Student: The target is an Nmd3 N-terminal domain-containing protein from Archaeoglobales, possibly just one domain of it, and the binder is a nanobody.

Target sequence: MKHPCLVQIRDVDYKKLEDVVNRAGRFNVEVSKVKNGVDIYFDDVNDARVFISNVKKIHNFSIKFSTRFAGVRGGRVRVLFVYCLRGQHF

Starting nanobody: QVQLVESGGGLVQVGGSLRLSCVVSGSIKNILGMGWYRQAPGKRREMVADINFFDRASYAGSVKGRFTISRDNAKKTSYLQMNNVKPEDTGVYYCRLWSRRIYWGQGTQVTVSS

The two are predicted to dock like this:
Amino acid sequence: MKHPCLVQIRDVDYKKLEDVVNRAGRFNVEVSKVKNGVDIYFDDVNDARVFISNVKKIHNFSIKFSTRFAGVRGGRVRVLFVYCLRGQHF
Amino acid sequence: QVQLVESGGGLVQVGGSLRLSCVVSGSIKNILGMGWYRQAPGKRREMVADINFFDRASYAGSVKGRFTISRDNAKKTSYLQMNNVKPEDTGVYYCRLWSRRIYWGQGTQVTVSS
């Protein structure tokens, strides 16, 4: 079973944000606008990790990993993996 | 499965206005950008206007100030408002969608007559 993953992009300038969103588009994702960035929903954490590896080669991010309870499905507790990629100044 | 359906093409007089629409149908998770390209006989297909995920528009120099691209995310539709049209605007206008790949519509004819 695939583990869903949310990748949050925060506090980046527009050119960086546009590049990141375009690169995310190569994956089977849903992208949502938020106040200070975007949320990128991957259905498979392995794809998210590939994406993160690719974008961190080009842009400087601080990366924070966490998990969230994502409800219950078929009697099993679901966990959402969350990576927050926050832009670094300079 | 994913189809782009253009409408609104036709005959328009020089100096007149026309509004093109492109509706995205089928199962698509992301619309990261939409745009309009055109092709006149004997010429290459050229970009006319683009609108990105953040609703920022870009235009070919030849149409700046005359054409406006917009979109309605709820309707999965992009619009091209063509004002003060010129004979050189004549051609087949193609809708373009950027998602996981580039999708094209079948085109709609715009003919500017004097």

Where is the site?

Tutor: It spans a helical stretch of the target from Y14 to R26, the following loop, strand residues E30, V31, K33 and V38, and loop residue D43. Numbering is sequential along each chain, not by an antibody scheme. All structures and binding effects here are computed, not measured.

Student: The first step is S58->N in the binder's CDR2, where serine has no steady target contact. What happens?

Tutor: The variant is inferior by the score, so the starting design stays. Asparagine makes no lasting contact either, and the contacts don't explain the loss.

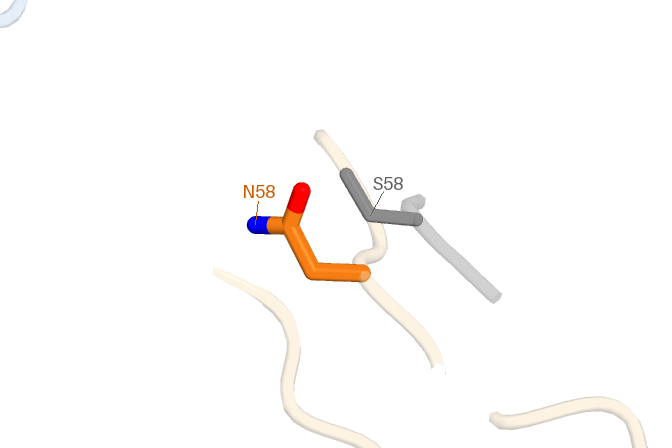
S58->N, with no target residue near enough to draw; close-ups show old side chains in gray, new ones in orange and target residues in blue. These views use one predicted model apiece and draw its polar contacts as dashes; the text goes by what most predictions agree on, which may be fewer bonds.

Student: What about F53->Y? This CDR2 phenylalanine lies against the target's V21, V31 and K33, and its backbone hydrogen-bonds to K33.

Tutor: Predicted binding is greatly reduced, and F53 stays. No reliable bound arrangement emerges. The added hydroxyl may be hard to accommodate beside the valines, which offer no side-chain hydrogen bonds.

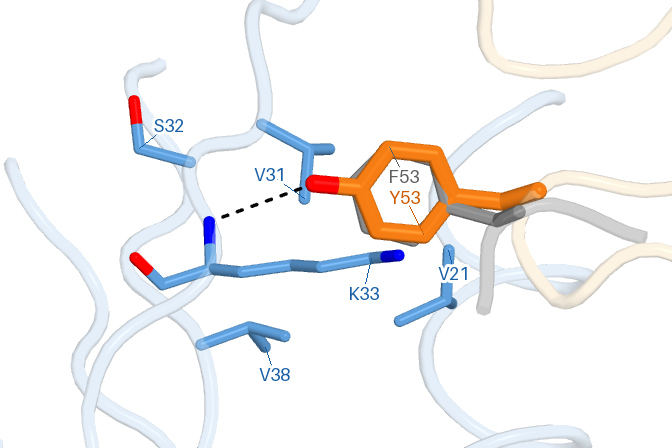
F53->Y beside target V21, V31, S32, K33 and V38.

Student: Its neighbor F54 touches the target's Y14, L17, E18, V21 and V38. How does F54->H fare?

Tutor: It is predicted to be very damaging and is dropped. The complex becomes uncertain. Histidine keeps a ring but is smaller and more polar, probably a poor match for this largely hydrophobic patch.

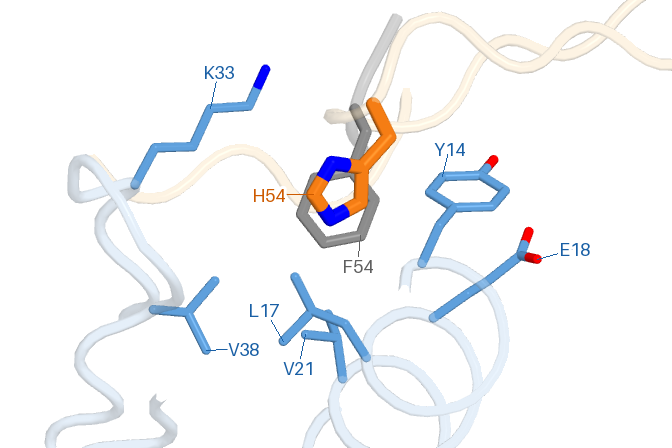
F54->H among target Y14, L17, E18, V21, K33 and V38.

Student: In CDR1, N30 rests on the target's E30 and hydrogen-bonds to the backbone of its V31. And N30->D?

Tutor: That is far inferior by the score, so N30 remains. The binder has no dependable placement. Aspartate lacks asparagine's hydrogen-bond donor and brings negative charge near target E30; either could be responsible.

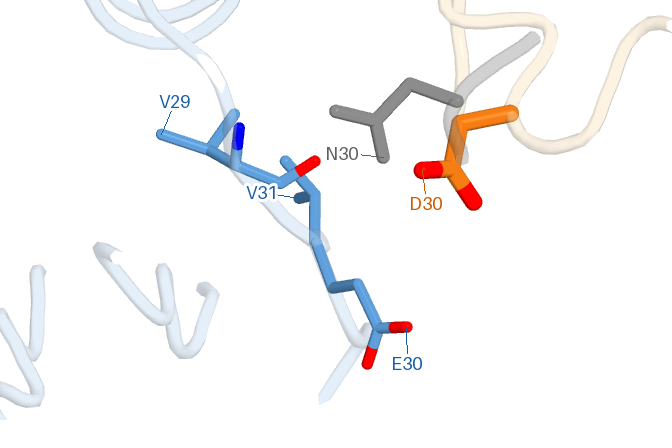
N30->D near target V29, E30 and V31.

Student: L32, also in CDR1, packs against target G25. What does L32->F do?

Tutor: Predicted binding is improved, making this the best design so far. F32 reaches target V21 and V31 as well as G25. Binder W98 gains contact with target N22, and framework R71 no longer sits near the like-charged target K33. Glycine leaves a helix surface open, and the larger ring plausibly covers it more fully.

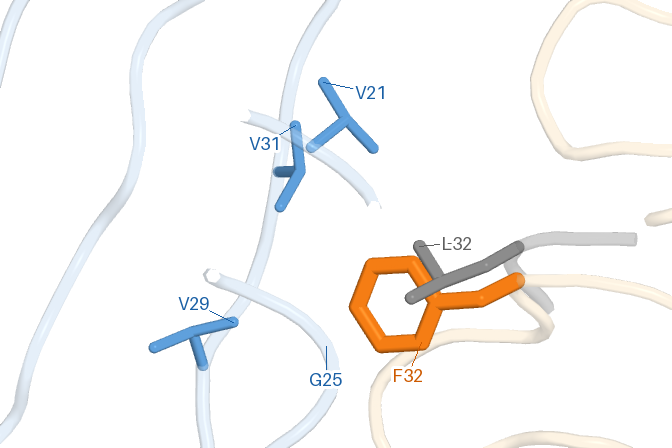
L32->F with target V21, G25, V29 and V31.

Student: With F32 in place, suppose we take W98->L in CDR3, where tryptophan covers target N22 and G25.

Tutor: Here predicted binding is reduced, and W98 is retained. Leucine has no steady contact, binder K29 leaves target N28 and E30, and R71 is near K33 again. The smaller side chain seems unable to reach the helix in this version of the loop.

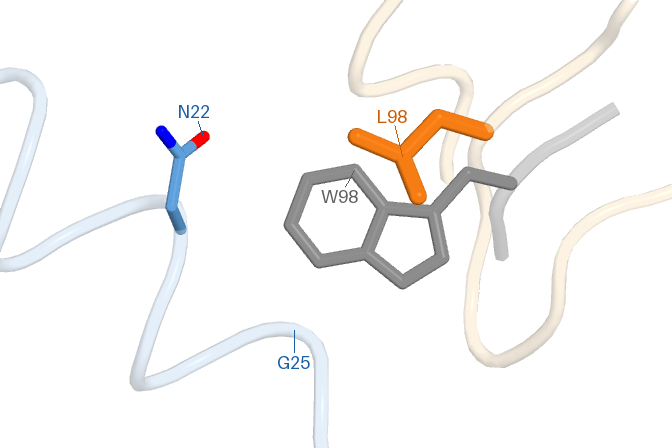
W98->L opposite target N22 and G25.

Student: D55 in CDR2 forms a salt bridge with target K33. What comes of D55->Y?

Tutor: The mutation is predicted to be severely damaging and is discarded. Tyrosine only grazes K33, and binder K29 loses target N28. A charge pair has apparently been traded for bulk with little to rest on.

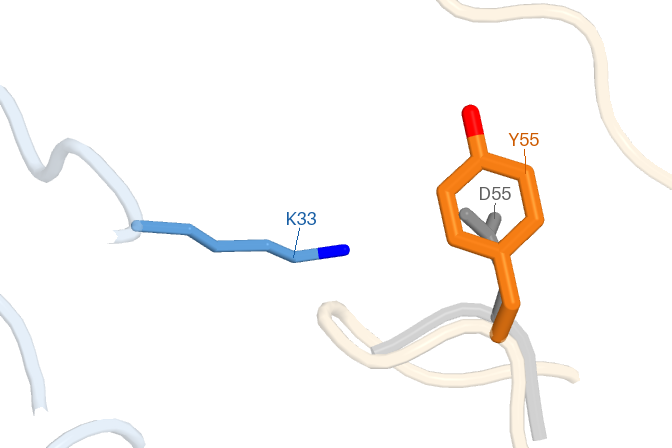
D55->Y beside target K33.

Student: Consider F54->L/S99->T. F54 sits in its hydrophobic patch, while S99 in CDR3 just brushes target G25.

Tutor: The pair is far inferior by the score, and neither is kept. No convincing complex is modelled. Leucine may fill the patch less well than a flat ring, but threonine's part can't be separated.

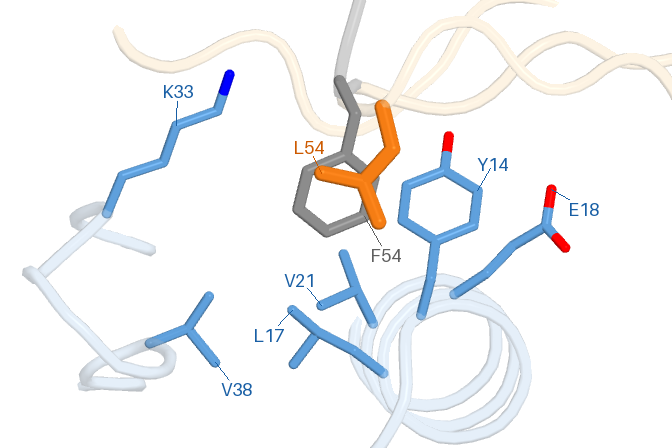
F54->L, from the double mutation, among target Y14, L17, E18, V21 and V38.

Student: How about D55->P, again replacing the partner of target K33?

Tutor: Predicted binding is reduced, so aspartate stays. Proline makes no stable contact. Binder R56 gains a salt bridge to target E18, while N52 loses its hydrogen bond to target Y14. Both replacements of D55 remove the charge pair, a likely shared cost, though the contacts don't establish why tyrosine costs more.

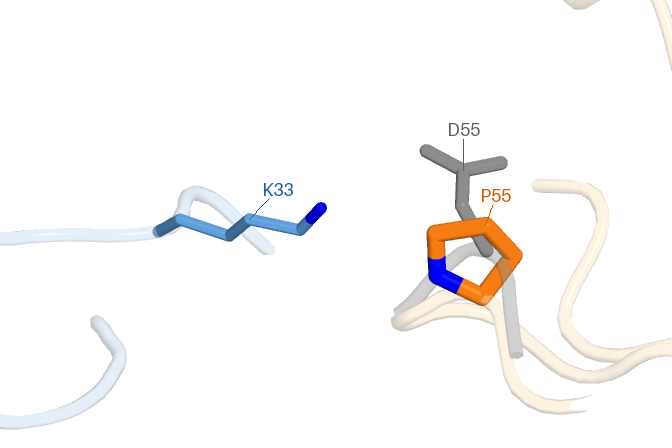
D55->P near target K33.

Student: What does N30->T give? The asparagine contacts target E30 and the V31 backbone.

Tutor: It is predicted to be advantageous and joins F32 in the best design so far. Threonine keeps the hydrogen bond and also packs against V31. Binder K29 now pairs with target D43, R56 pairs with E18, and F32 reaches A24, although N52 loses its bond to Y14. A neutral hydroxyl beside a methyl group seems to suit a strand offering both backbone and a valine.

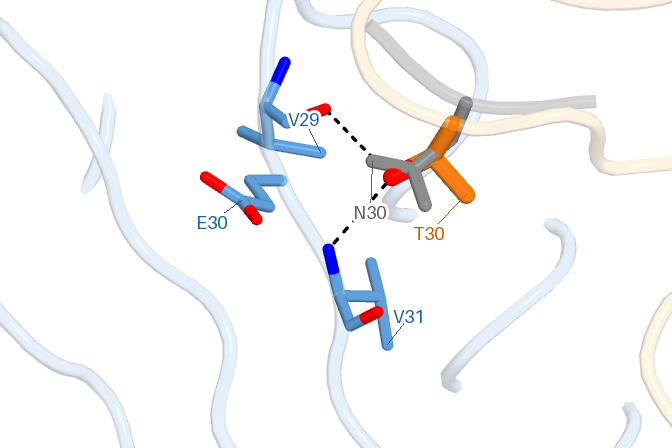
N30->T against target V29, E30 and V31.

Student: F32 now touches target V21, A24, G25 and V31. What about F32->I?

Tutor: Predicted binding is essentially unchanged, and F32 stays. Isoleucine holds only V21 and G25. Binder W98 shifts from target N22 to R26, and a like-charge approach of R71 to K33, present in the comparison design, disappears. These changes may offset one another, so a ring doesn't appear essential here.

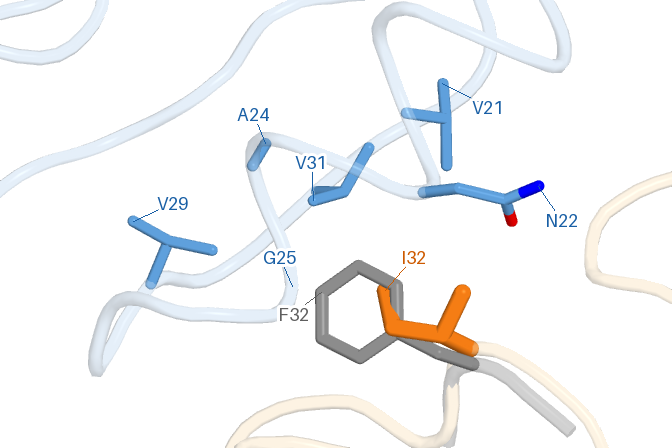
F32->I with target V21, N22, A24, G25, V29 and V31.

Student: And F54->N, at the ring lying among target L17, V21 and V38?

Tutor: By the score it is far inferior, and it is set aside. The binding geometry is unresolved. A small polar amide presumably leaves those hydrophobic side chains poorly covered.

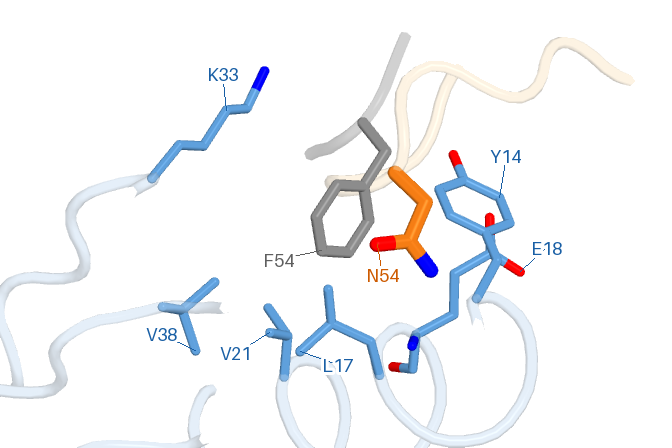
F54->N laid onto the earlier design's pose, with target Y14, L17, E18, V21 and V38.

Student: Take T30->R/F54->R. T30 holds target V31 by packing and a hydrogen bond, and F54 occupies the same patch as before.

Tutor: Together they are predicted to be highly damaging, and both are rejected. No trustworthy pose results. Long, charged arginine could disrupt either close fit, so neither can be singled out.

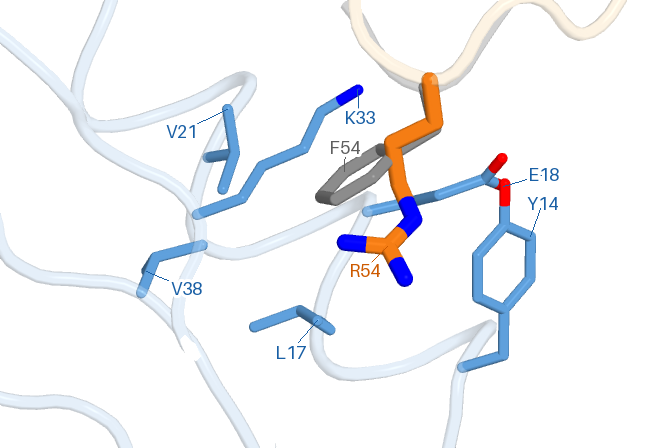
F54->R, from the double mutation, laid onto the earlier design's pose near target Y14, L17, E18, V21 and V38.

Student: What of F32->L/F54->W? F32 spans target V21, A24, G25 and V31, while F54 meets Y14, L17, E18, V21 and V38.

Tutor: Predicted binding is sharply reduced, so both phenylalanines remain. L32 only skims V21 and G25, and W54 reaches K33 but misses V38. Binder F53 loses target V21, R56 loses its bridge to E18 and W98 loses N22, though N52 regains Y14. Tryptophan may be too large to seat properly, but returning to leucine could contribute too.

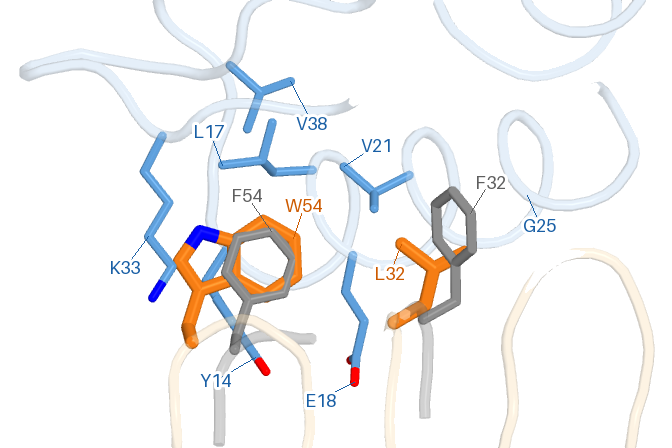
F32->L/F54->W with target Y14, L17, E18, V21, G25, K33 and V38.

Student: In CDR3, W98 lies on target N22 and G25, and R100 on target N28. How does W98->L/R100->G do?

Tutor: The pair is superior by the score and becomes the best design so far. L98 packs against G25, and G100 makes a backbone-to-backbone hydrogen bond with it. F32 gains target V29 and F54 gains K33, while F53 loses its backbone bond to K33. Binder R71 moves clear of K33, but R96 approaches the like-charged target R26. Glycine may let the loop settle closer to the helix end. W98->L alone was unfavorable in an earlier background, and R100->G isn't isolated, so the credit goes to the combination.

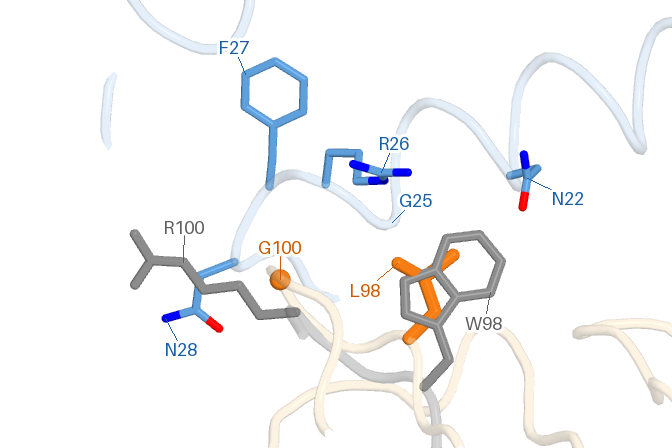
W98->L/R100->G near target N22, G25, R26, F27 and N28.

Student: Now K29->S/L98->V. Binder K29 touches target N28 and V29 and forms a salt bridge with D43; L98 rests on G25.

Tutor: This is predicted to be strongly damaging, and neither carries forward. Serine makes only glancing contact with target N28, V29 and E30, while V98 still packs against G25. Binder T30 gains a hydrogen bond to E30 but loses one to the V29 backbone. Losing lysine's reach and charge is a plausible cause, though valine may share the blame.

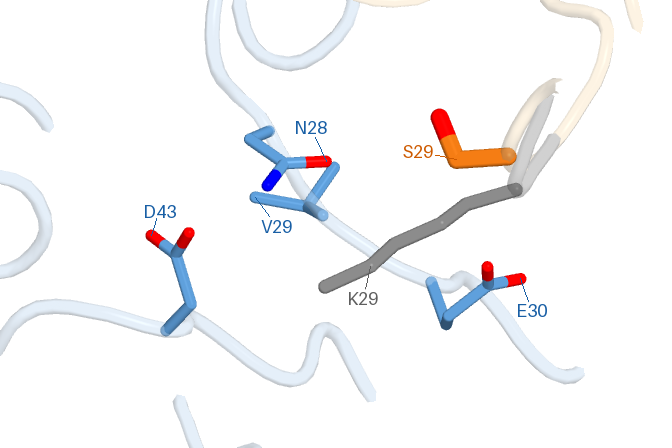
K29->S, from the double mutation, with target N28, V29, E30 and D43.

Student: R101 in CDR3 scarcely meets target G25. What happens with R101->G?

Tutor: It is predicted to be tolerated, with no clear gain, so R101 stays. G101 hydrogen-bonds to G25, backbone to backbone. Binder R96 moves away from target R26, but I102 loses its packing on that residue. Gains and losses seem to cancel.

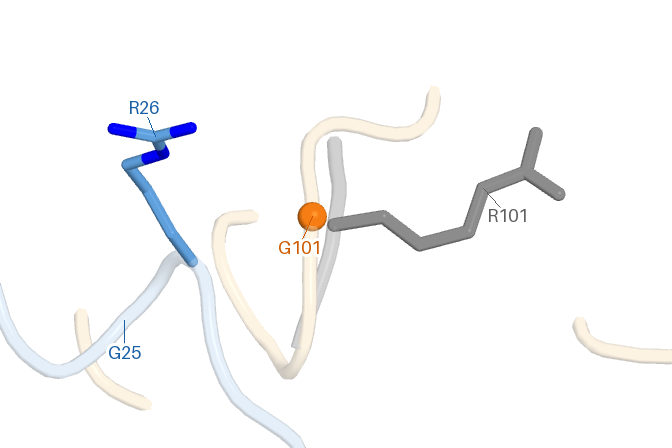
R101->G beside target G25 and R26.

Student: And G100->L, where glycine has its backbone bond to target G25?

Tutor: Predicted binding is much reduced, and glycine is kept. Leucine packs against target F27 and N28, but the G25 bond is gone. F32 loses target V29 and F54 loses K33, although F53 recovers its backbone bond and R96 leaves R26. Like the earlier arginine, leucine lies on N28, suggesting that a bulky side chain prevents the close backbone approach.

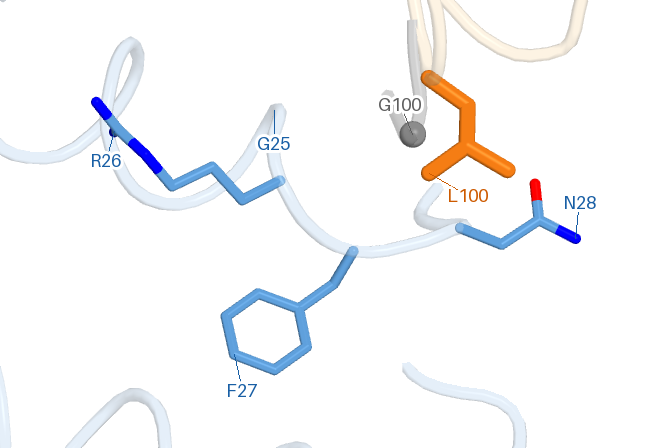
G100->L near target G25, R26, F27 and N28.

Student: Which design is best overall?

Tutor: The one carrying N30->T/L32->F/W98->L/R100->G. It is far superior to the start by the score, and its interface is predicted with confidence.

Final sequence: QVQLVESGGGLVQVGGSLRLSCVVSGSIKTIFGMGWYRQAPGKRREMVADINFFDRASYAGSVKGRFTISRDNAKKTSYLQMNNVKPEDTGVYYCRLLSGRIYWGQGTQVTVSS

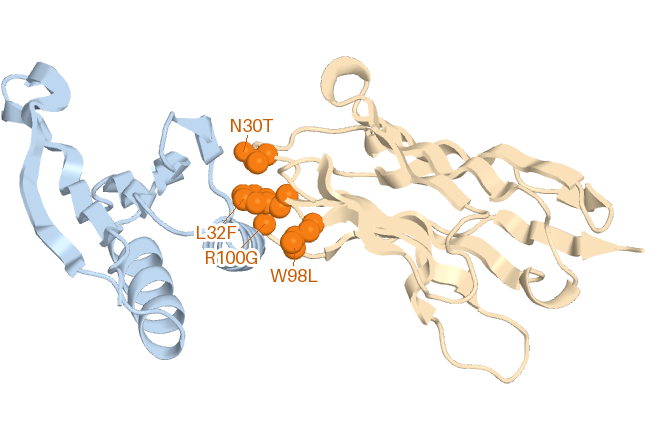
The final complex, with the target pale blue, the binder pale orange and side chains that differ from the start as orange spheres.

Student: So what does this target want from a binder?

Tutor: The predictions favor a hydrophobic center, with binder F53 and F54 covering target L17, V21, V31 and V38. Every variant altering either ring fares much worse, though some carry a second mutation. Position 32 suits phenylalanine, or about equally isoleucine, over target V21 and G25. Position 30 suits a small, neutral hydrogen-bonding residue, with threonine meeting the target's V29 and V31 backbone.

At the edges, the models pair binder K29 with target D43 and R56 with E18. They also prefer D55 to either replacement, although its bridge to K33 isn't among the final contacts. In CDR3 they favor L98 together with G100, bringing the binder's backbone against target G25.

They disfavor added polarity at 53 or 54, negative charge at 30, and bulk at 100 when it accompanies L98.